Editing a nanobody against a DUF7793 domain-containing protein

Target, a DUF7793 domain-containing protein from Bacteroidota: MKLLNEIKFNYGKVQLYESKLVRIEVFSGTIIGLAESKSMNDAIGTLSEGKECLILIVADEFAQFDRDTSDFSASEEGQRYTIGDALVVKSLSQKILANFYLKFNKPTKPTRIFTNEKEAAEWLLSLETK

Starting nanobody, numbered sequentially rather than by an antibody scheme: QVQLVESGGGLVQAGGSLRLSCAASGRTSSIDVMGWFRQAPGKEREFVAVVMWNPDFTDYAHSVKGRFTISRDNAKNTVYLQMNSLKPEDTAVYYCAVLLSRSNNLDFDYWGQGTQVTVSS

This is the structural model for those sequences.
Amino acid sequence: MKLLNEIKFNYGKVQLYESKLVRIEVFSGTIIGLAESKSMNDAIGTLSEGKECLILIVADEFAQFDRDTSDFSASEEGQRYTIGDALVVKSLSQKILANFYLKFNKPTKPTRIFTNEKEAAEWLLSLETK
Amino acid sequence: QVQLVESGGGLVQAGGSLRLSCAASGRTSSIDVMGWFRQAPGKEREFVAVVMWNPDFTDYAHSVKGRFTISRDNAKNTVYLQMNSLKPEDTAVYYCAVLLSRSNNLDFDYWGQGTQVTVSS
């Protein structure tokens, strides 16, 4: 899939691909709080020229998210540019925690947790063919 | 730092009950989630149950739903696992885990040493 444009931060990068796919990579050893979440959301809006996107989030090893980030991600503002979200995690316990927060927050857009990035991207792309 | 101490394990006949406890000590004012995992010999560690510290919101592995109940006592920084209708396949070392509100990698921060549960026929 062809990379069209990107915005880089010290803590990660936001990449626009063909087919409305936005890939967010969060770097190892970083803390993603509310300010970082808002900046990445603004980057999505800039890259997509305000259009809705398929959001693929890849957390690198030892990336940290707090509860404010989880709450923002499920909020109306945080989902402004979202057709669907996929979060890729590395371990069983991360997947259990992520799914637990997902059940609690109940975002209105399709949202799923994966341990494989290719499967996550395939699922996201399937949302547009339905 | 947080230390976790599990207790309440032991030997029990199939169909019986046990109640596990996990007491957290140290910097416990930031607990967000506590849970139970288990590992049988030769098997991978598996999820059992999890509870949010505030509000009281829980989830369970499919294999234990309806038989096991997780609960917490916030005043004592303690989580419990009530295990009913025990089966030989529930035999495992049971581990307590805690997530603090500012986790380093969106993963449980501390794990207990485990308590053995053995269910005989």

Every structure and every effect on binding described here is a computational prediction, not a measurement.

1. Q: With V50→I in CDR2 and N105→H in CDR3, does the starting binder gain or lose predicted affinity? A: It gains, and both edits carry forward. I50 rests against target F100, as the smaller valine does. N105 only grazes target Q64, whereas the histidine ring lies against it and forms a hydrogen bond. Either edit could be responsible.

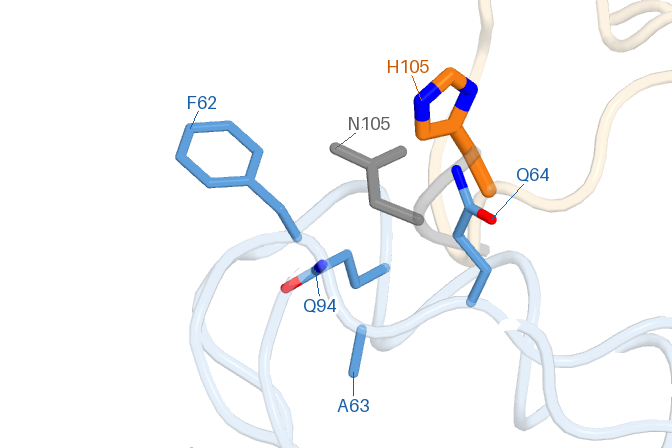
Binder N105→H near target F62, A63, Q64 and Q94, with the old side chain gray, the new one orange and target residues blue. These views use one predicted model apiece and draw its polar contacts as dashes; a bond that most other predictions lack is treated as absent in the text.

2. Q: How do F57→V in CDR2 and F108→N in CDR3 affect predicted affinity relative to the best design so far? A: Affinity is poorer, so neither is kept. V57 retains target F100 and F104 but no longer reaches K103. N108 meets target F62 instead of S93 and L97. The binder shifts, its D32 loses target R67 and Y101, and its K65 approaches the like-charged target K103. Removing two aromatic rings probably loosens the fit.

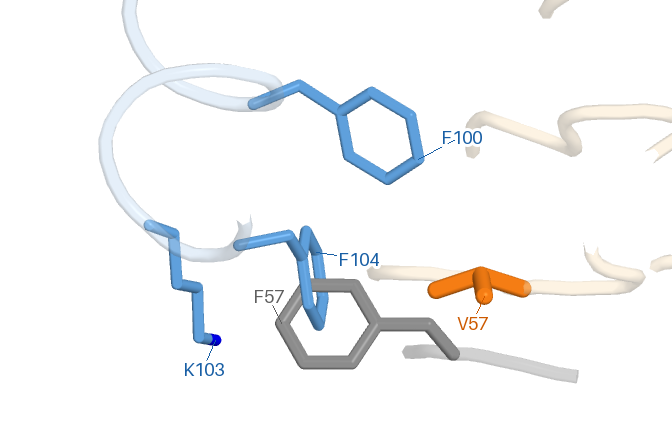
Binder F57→V with target F100, K103 and F104.

3. Q: Are T58→L in CDR2 and N104→Y in CDR3 good or bad news for predicted binding? A: The news is neutral, and the best design so far stands. Either residue at 58 merely brushes target F100. Binder Y104 preserves the asparagine's contact with target I31 and its backbone hydrogen bond to F65, while adding Q64 and D66. Binder H105 loses its hold on Q64, however, so gains and losses may cancel.

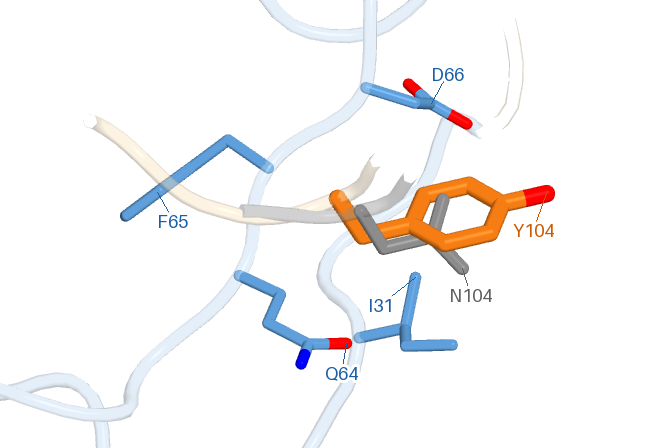
Binder N104→Y with target I31, Q64, F65 and D66.

4. Q: Imagine the best design so far with V33→H in CDR1 and M52→D in CDR2. How does its computed affinity compare? A: It is far lower, and both edits are dropped. Binder V33 ordinarily touches target L97 and F100, while M52 lies against R67, F100, Y101 and F104. The variant has no reliable pose from which to read new contacts. Polar groups plausibly suit this largely hydrophobic patch poorly.

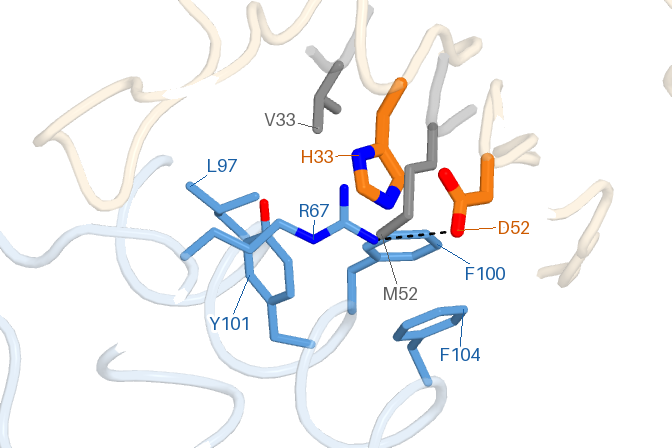
Binder M52→D and V33→H with target R67, L97, F100, Y101 and F104.

5. Q: How do M52→D and D59→E, both in CDR2, change the modelled interaction? A: They weaken it greatly and are discarded. Again no trustworthy pose emerges. Glutamate preserves the charge that binder D59 uses in a salt bridge with target K103, whereas aspartate at 52 brings charge to an aromatic surface. Shared with trial 4, M52→D is the likelier cause, though it is never tested alone.

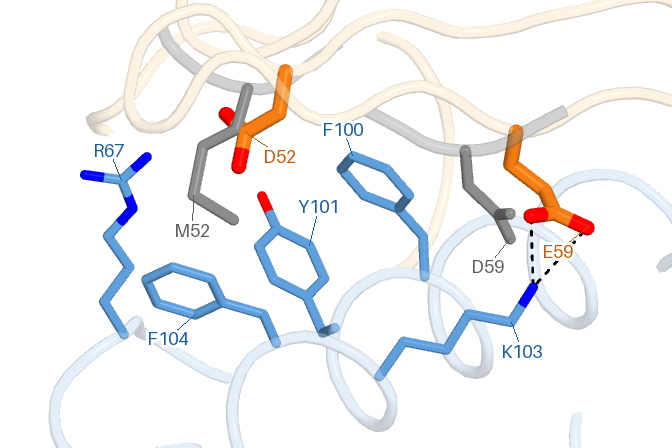
Binder M52→D and D59→E with target R67, F100, Y101, K103 and F104.

6. Q: A colleague asks about D32→L in CDR1 together with I50→V in CDR2. What is the prediction? A: The variant binds more weakly than the best design so far, which stays. Binder D32 forms a salt bridge with target R67 and a hydrogen bond to Y101, and leucine's side chain can make neither. V50 still touches target F100. The missing polar bonds are a plausible explanation, but the reversal at 50 may contribute.

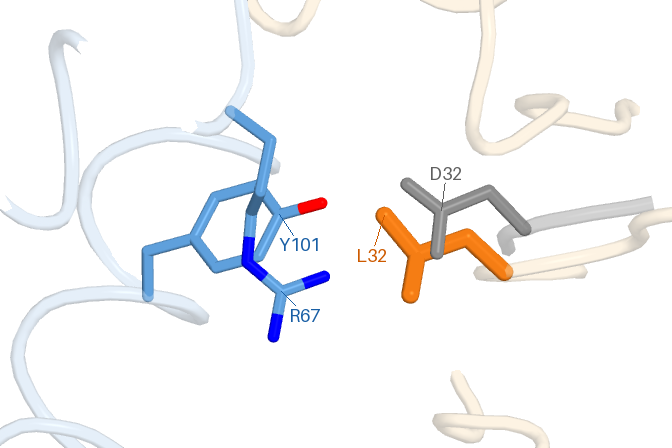
Binder D32→L with target R67 and Y101.

7. Q: Does D32→E alone gain or lose predicted affinity? A: It gains, and the variant becomes the best design so far. This CDR1 glutamate makes the same salt bridge with target R67 and hydrogen bond to Y101 as the aspartate. The contacts therefore do not explain the gain, though the longer side chain may reach its partners more comfortably.

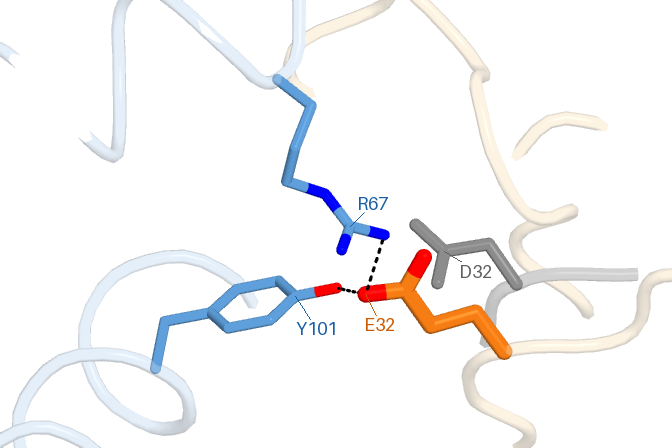
Binder D32→E with target R67 and Y101.

8. Q: What does H105→P in CDR3 do to expected affinity? A: Affinity is much poorer, so histidine stays. The binder adopts a different pose, with P105 against target S93 and I96 rather than Q64. Proline restricts the backbone and has no amide hydrogen to donate, so it may disturb the shape of the loop.

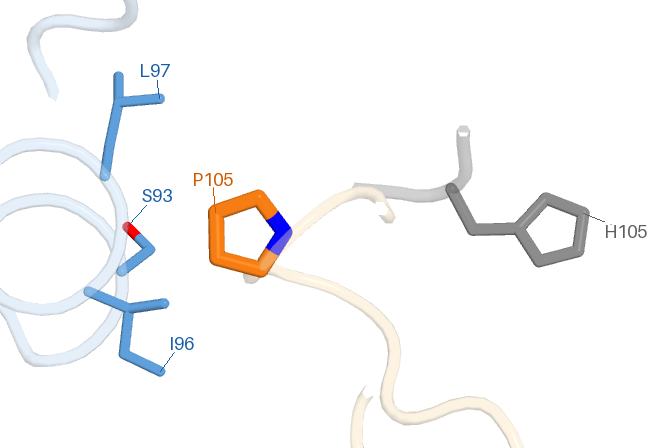
Binder H105→P with target S93, I96 and L97, the old binder laid onto the new pose.

9. Q: What is the news for predicted binding when F57→Y in CDR2 accompanies H105→P? A: Binding suffers badly, and neither edit is kept. Y57 covers target F100, K103 and F104 just as phenylalanine does. P105 trades target Q64 for D66, neighbouring binder N104 loses target I31 and its backbone bond to F65, and binder V33 loses L97. Given trial 8, proline is probably the cause.

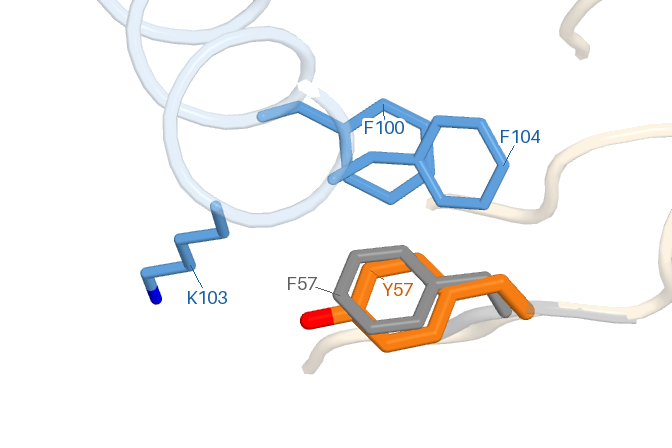
Binder F57→Y with target F100, K103 and F104.

10. Q: Suppose F57→Y is the only difference from the best design so far. How does computed affinity compare? A: It is roughly unchanged, and F57 stays. The tyrosine ring still lies on target F100 and F104, although contact with K103 lapses. The extra hydroxyl seems tolerated but unhelpful, which further implicates proline in trial 9.

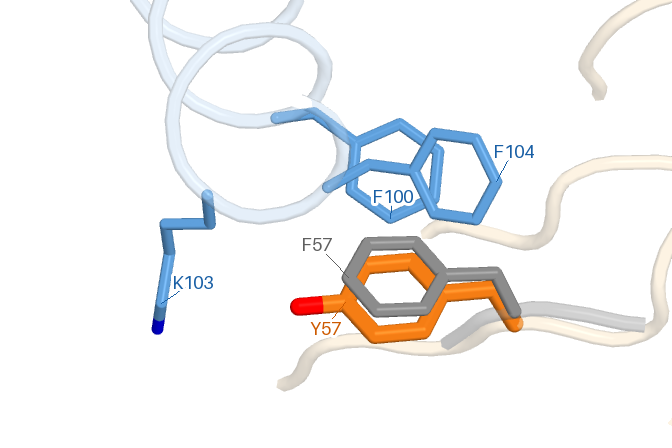
Binder F57→Y, as a single edit, with target F100, K103 and F104.

11. Q: How does P55→Y in CDR2 alter the modelled interaction? A: Its strength hardly changes, and the edit is not adopted. Proline and tyrosine both touch target F104 alone, while binder L106 picks up target Q94. The larger ring finds no further partner, suggesting that bulk here offers little.

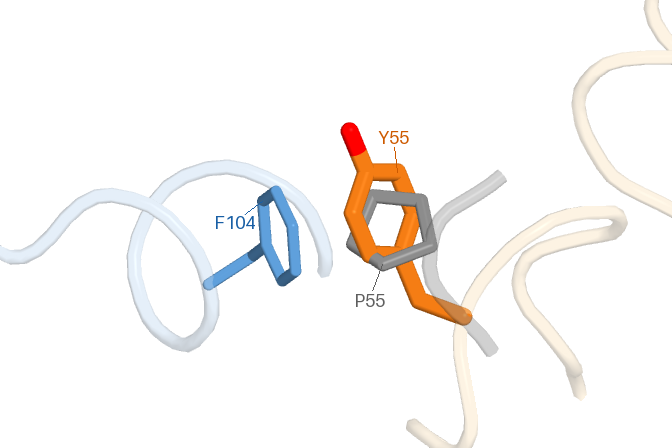
Binder P55→Y with target F104.

12. Q: My colleague and I disagree about D107→N with F108→Y in CDR3. What do the predictions say? A: The variant binds far more poorly and is set aside. Binder D107 hydrogen-bonds to target S91 and S93, and F108 rests on S93 and L97. Their replacements only skim the target, and binder V33, F37 and N104 also lose contacts. Removing a charge and adding a hydroxyl seem modest changes, but either may unseat this part of the loop.

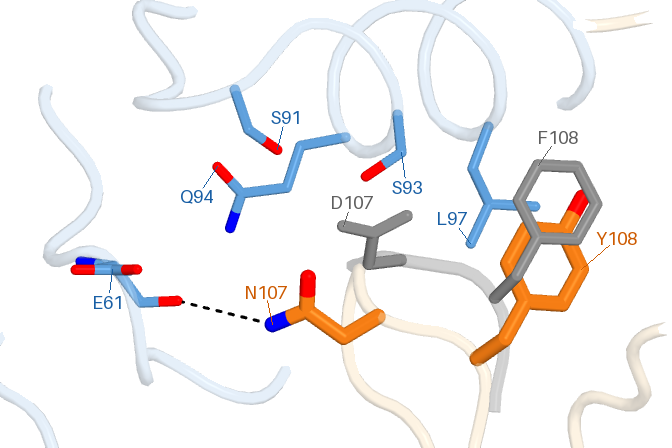
Binder D107→N and F108→Y with target E61, S91, S93, Q94 and L97.

13. Q: Is predicted affinity gained or lost with L99→K and R102→F in CDR3? A: It is gained, and both edits join the best design so far. Binder K99 keeps the leucine's contact with target L97 but gives up Y101, against which binder E32 and V33 now settle. Binder R102 grazes target R67, whereas F102 has no consistent partner. Closer CDR1 packing or relief of repulsion between the arginines could help, but the edits are not separated.

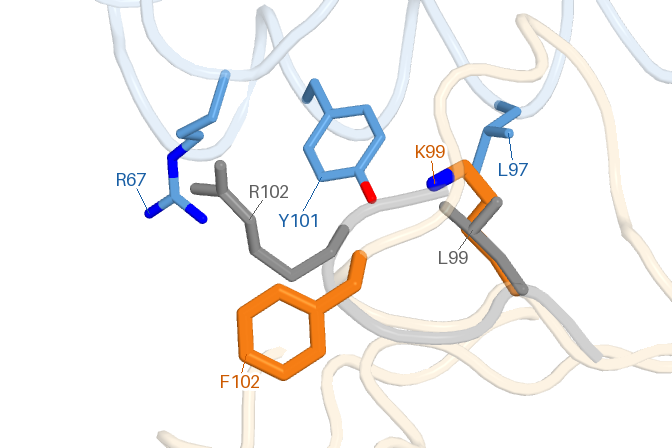
Binder L99→K and R102→F with target R67, L97 and Y101.

14. Q: How does expected affinity respond to E32→T in CDR1 and D107→H in CDR3? A: It is much poorer, so both acidic residues stay. The short T32 loses the glutamate's hydrogen bond and packing with target Y101. H107 bonds to the backbone of target E61 instead of holding S93 and Q94, and binder V33 and F37 lose contacts too. Two polar anchors disappear together, and their shares of the loss are unknown.

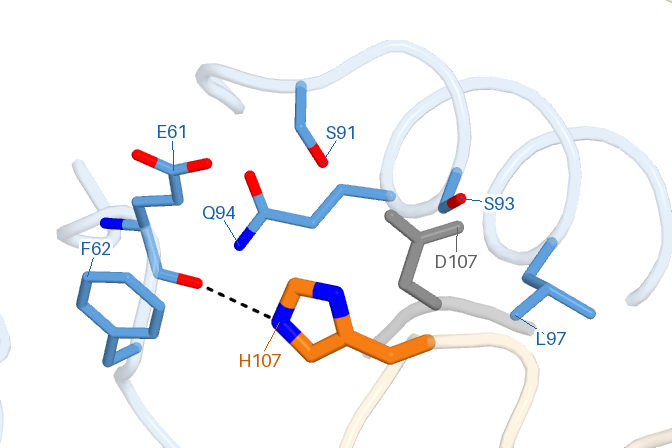
Binder D107→H with target E61, F62, S91, S93, Q94 and L97.

15. Q: Are K99→F and L106→Y in CDR3 welcome or unwelcome news for modelled binding? A: Binding falls sharply, and both are dropped. F99 touches target Y101 as well as L97, while binder E32 stops packing on Y101. Y106 leaves the leucine's partner, target F65, for A98 and Y101, and binder N104 loses its backbone bond to F65. The two added rings may crowd the area around target Y101.

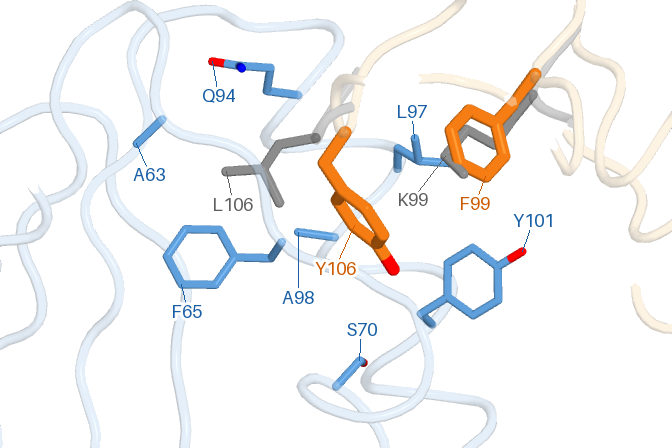
Binder L106→Y and K99→F with target residues including F65, L97, A98 and Y101.

16. Q: Picture the best design so far with only N104→E in CDR3. How does its predicted affinity compare? A: It is lower, so asparagine stays. Binder E104 retains target I31, Q64 and the backbone bond to F65, but stops packing against F65 and D66. A new backbone hydrogen bond from binder L106 to target Q94 does not compensate. Negative charge near target D66 may be the problem, since neutral tyrosine is tolerated in trial 3.

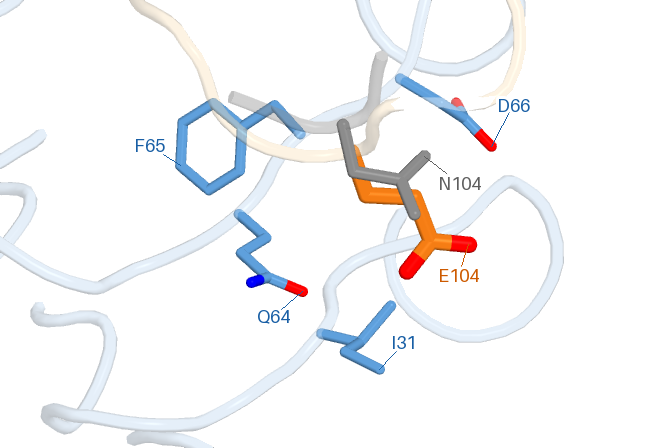
Binder N104→E with target I31, Q64, F65 and D66.

17. Q: How does D107→L in CDR3 change the computed interaction? A: It weakens it, and aspartate stays. Leucine cannot make the side-chain hydrogen bond to target S93 and only brushes S93 and L97. Binder F37, K99 and L106 find new contacts, but V33, F37 and L106 lose established ones. With trials 12 and 14, this suggests that a small, negatively charged acceptor suits the start of the target helix at S93.

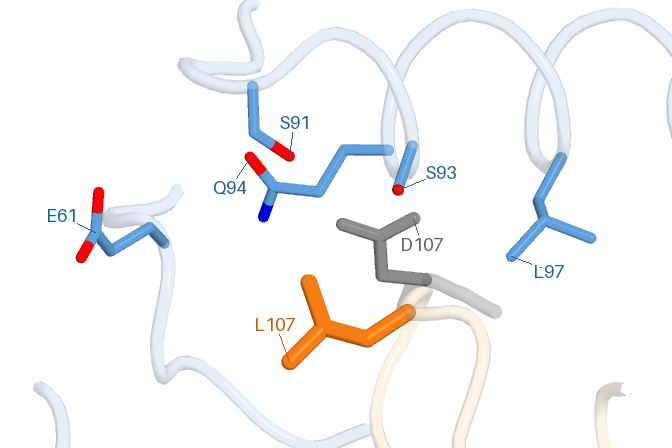
Binder D107→L with target E61, S91, S93, Q94 and L97.

The best design overall comes from trial 13 and carries D32→E, V50→I, L99→K, R102→F and N105→H. It has a confidently modelled interface and is predicted to bind far better than the start.

Final sequence: QVQLVESGGGLVQAGGSLRLSCAASGRTSSIEVMGWFRQAPGKEREFVAIVMWNPDFTDYAHSVKGRFTISRDNAKNTVYLQMNSLKPEDTAVYYCAVKLSFSNHLDFDYWGQGTQVTVSS

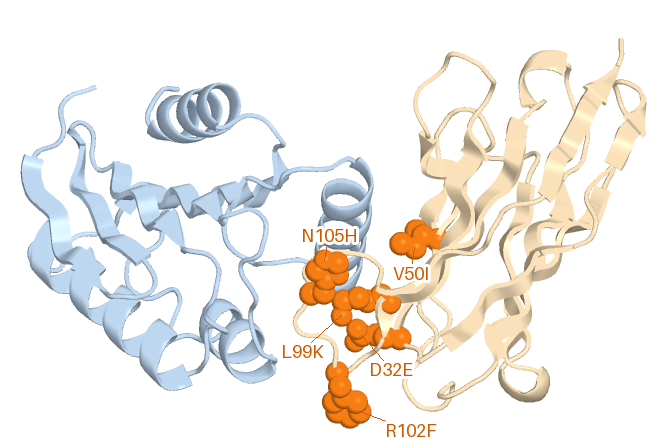
The whole final complex, with the target pale blue, the binder pale orange and side chains that differ from the start as orange spheres.

The predictions favor hydrophobic cover for the target's helical face at I96, L97, F100, Y101 and F104. Binder V33, I50, M52, P55, F57 and F108 supply it, helped by framework F37 and F47. Position 57 accepts either phenylalanine or tyrosine, and lysine can serve at 99 against target L97.

Around that core, they favor acidic binder residues: D59 for target K103, D107 for S93, and E32 for Y101, although the final model no longer shows its salt bridge with R67. Along target Q64 to D66, they favor a neutral binder residue at 104, bonded backbone to backbone with F65, and leucine at 106.

The clearest things to avoid in the binder are proline at 105, glutamate at 104 and leucine in place of D107. Paired edits also caution against charge at 52, losing the acid at 32, shrinking the rings at 57 and 108, and adding rings at both 99 and 106.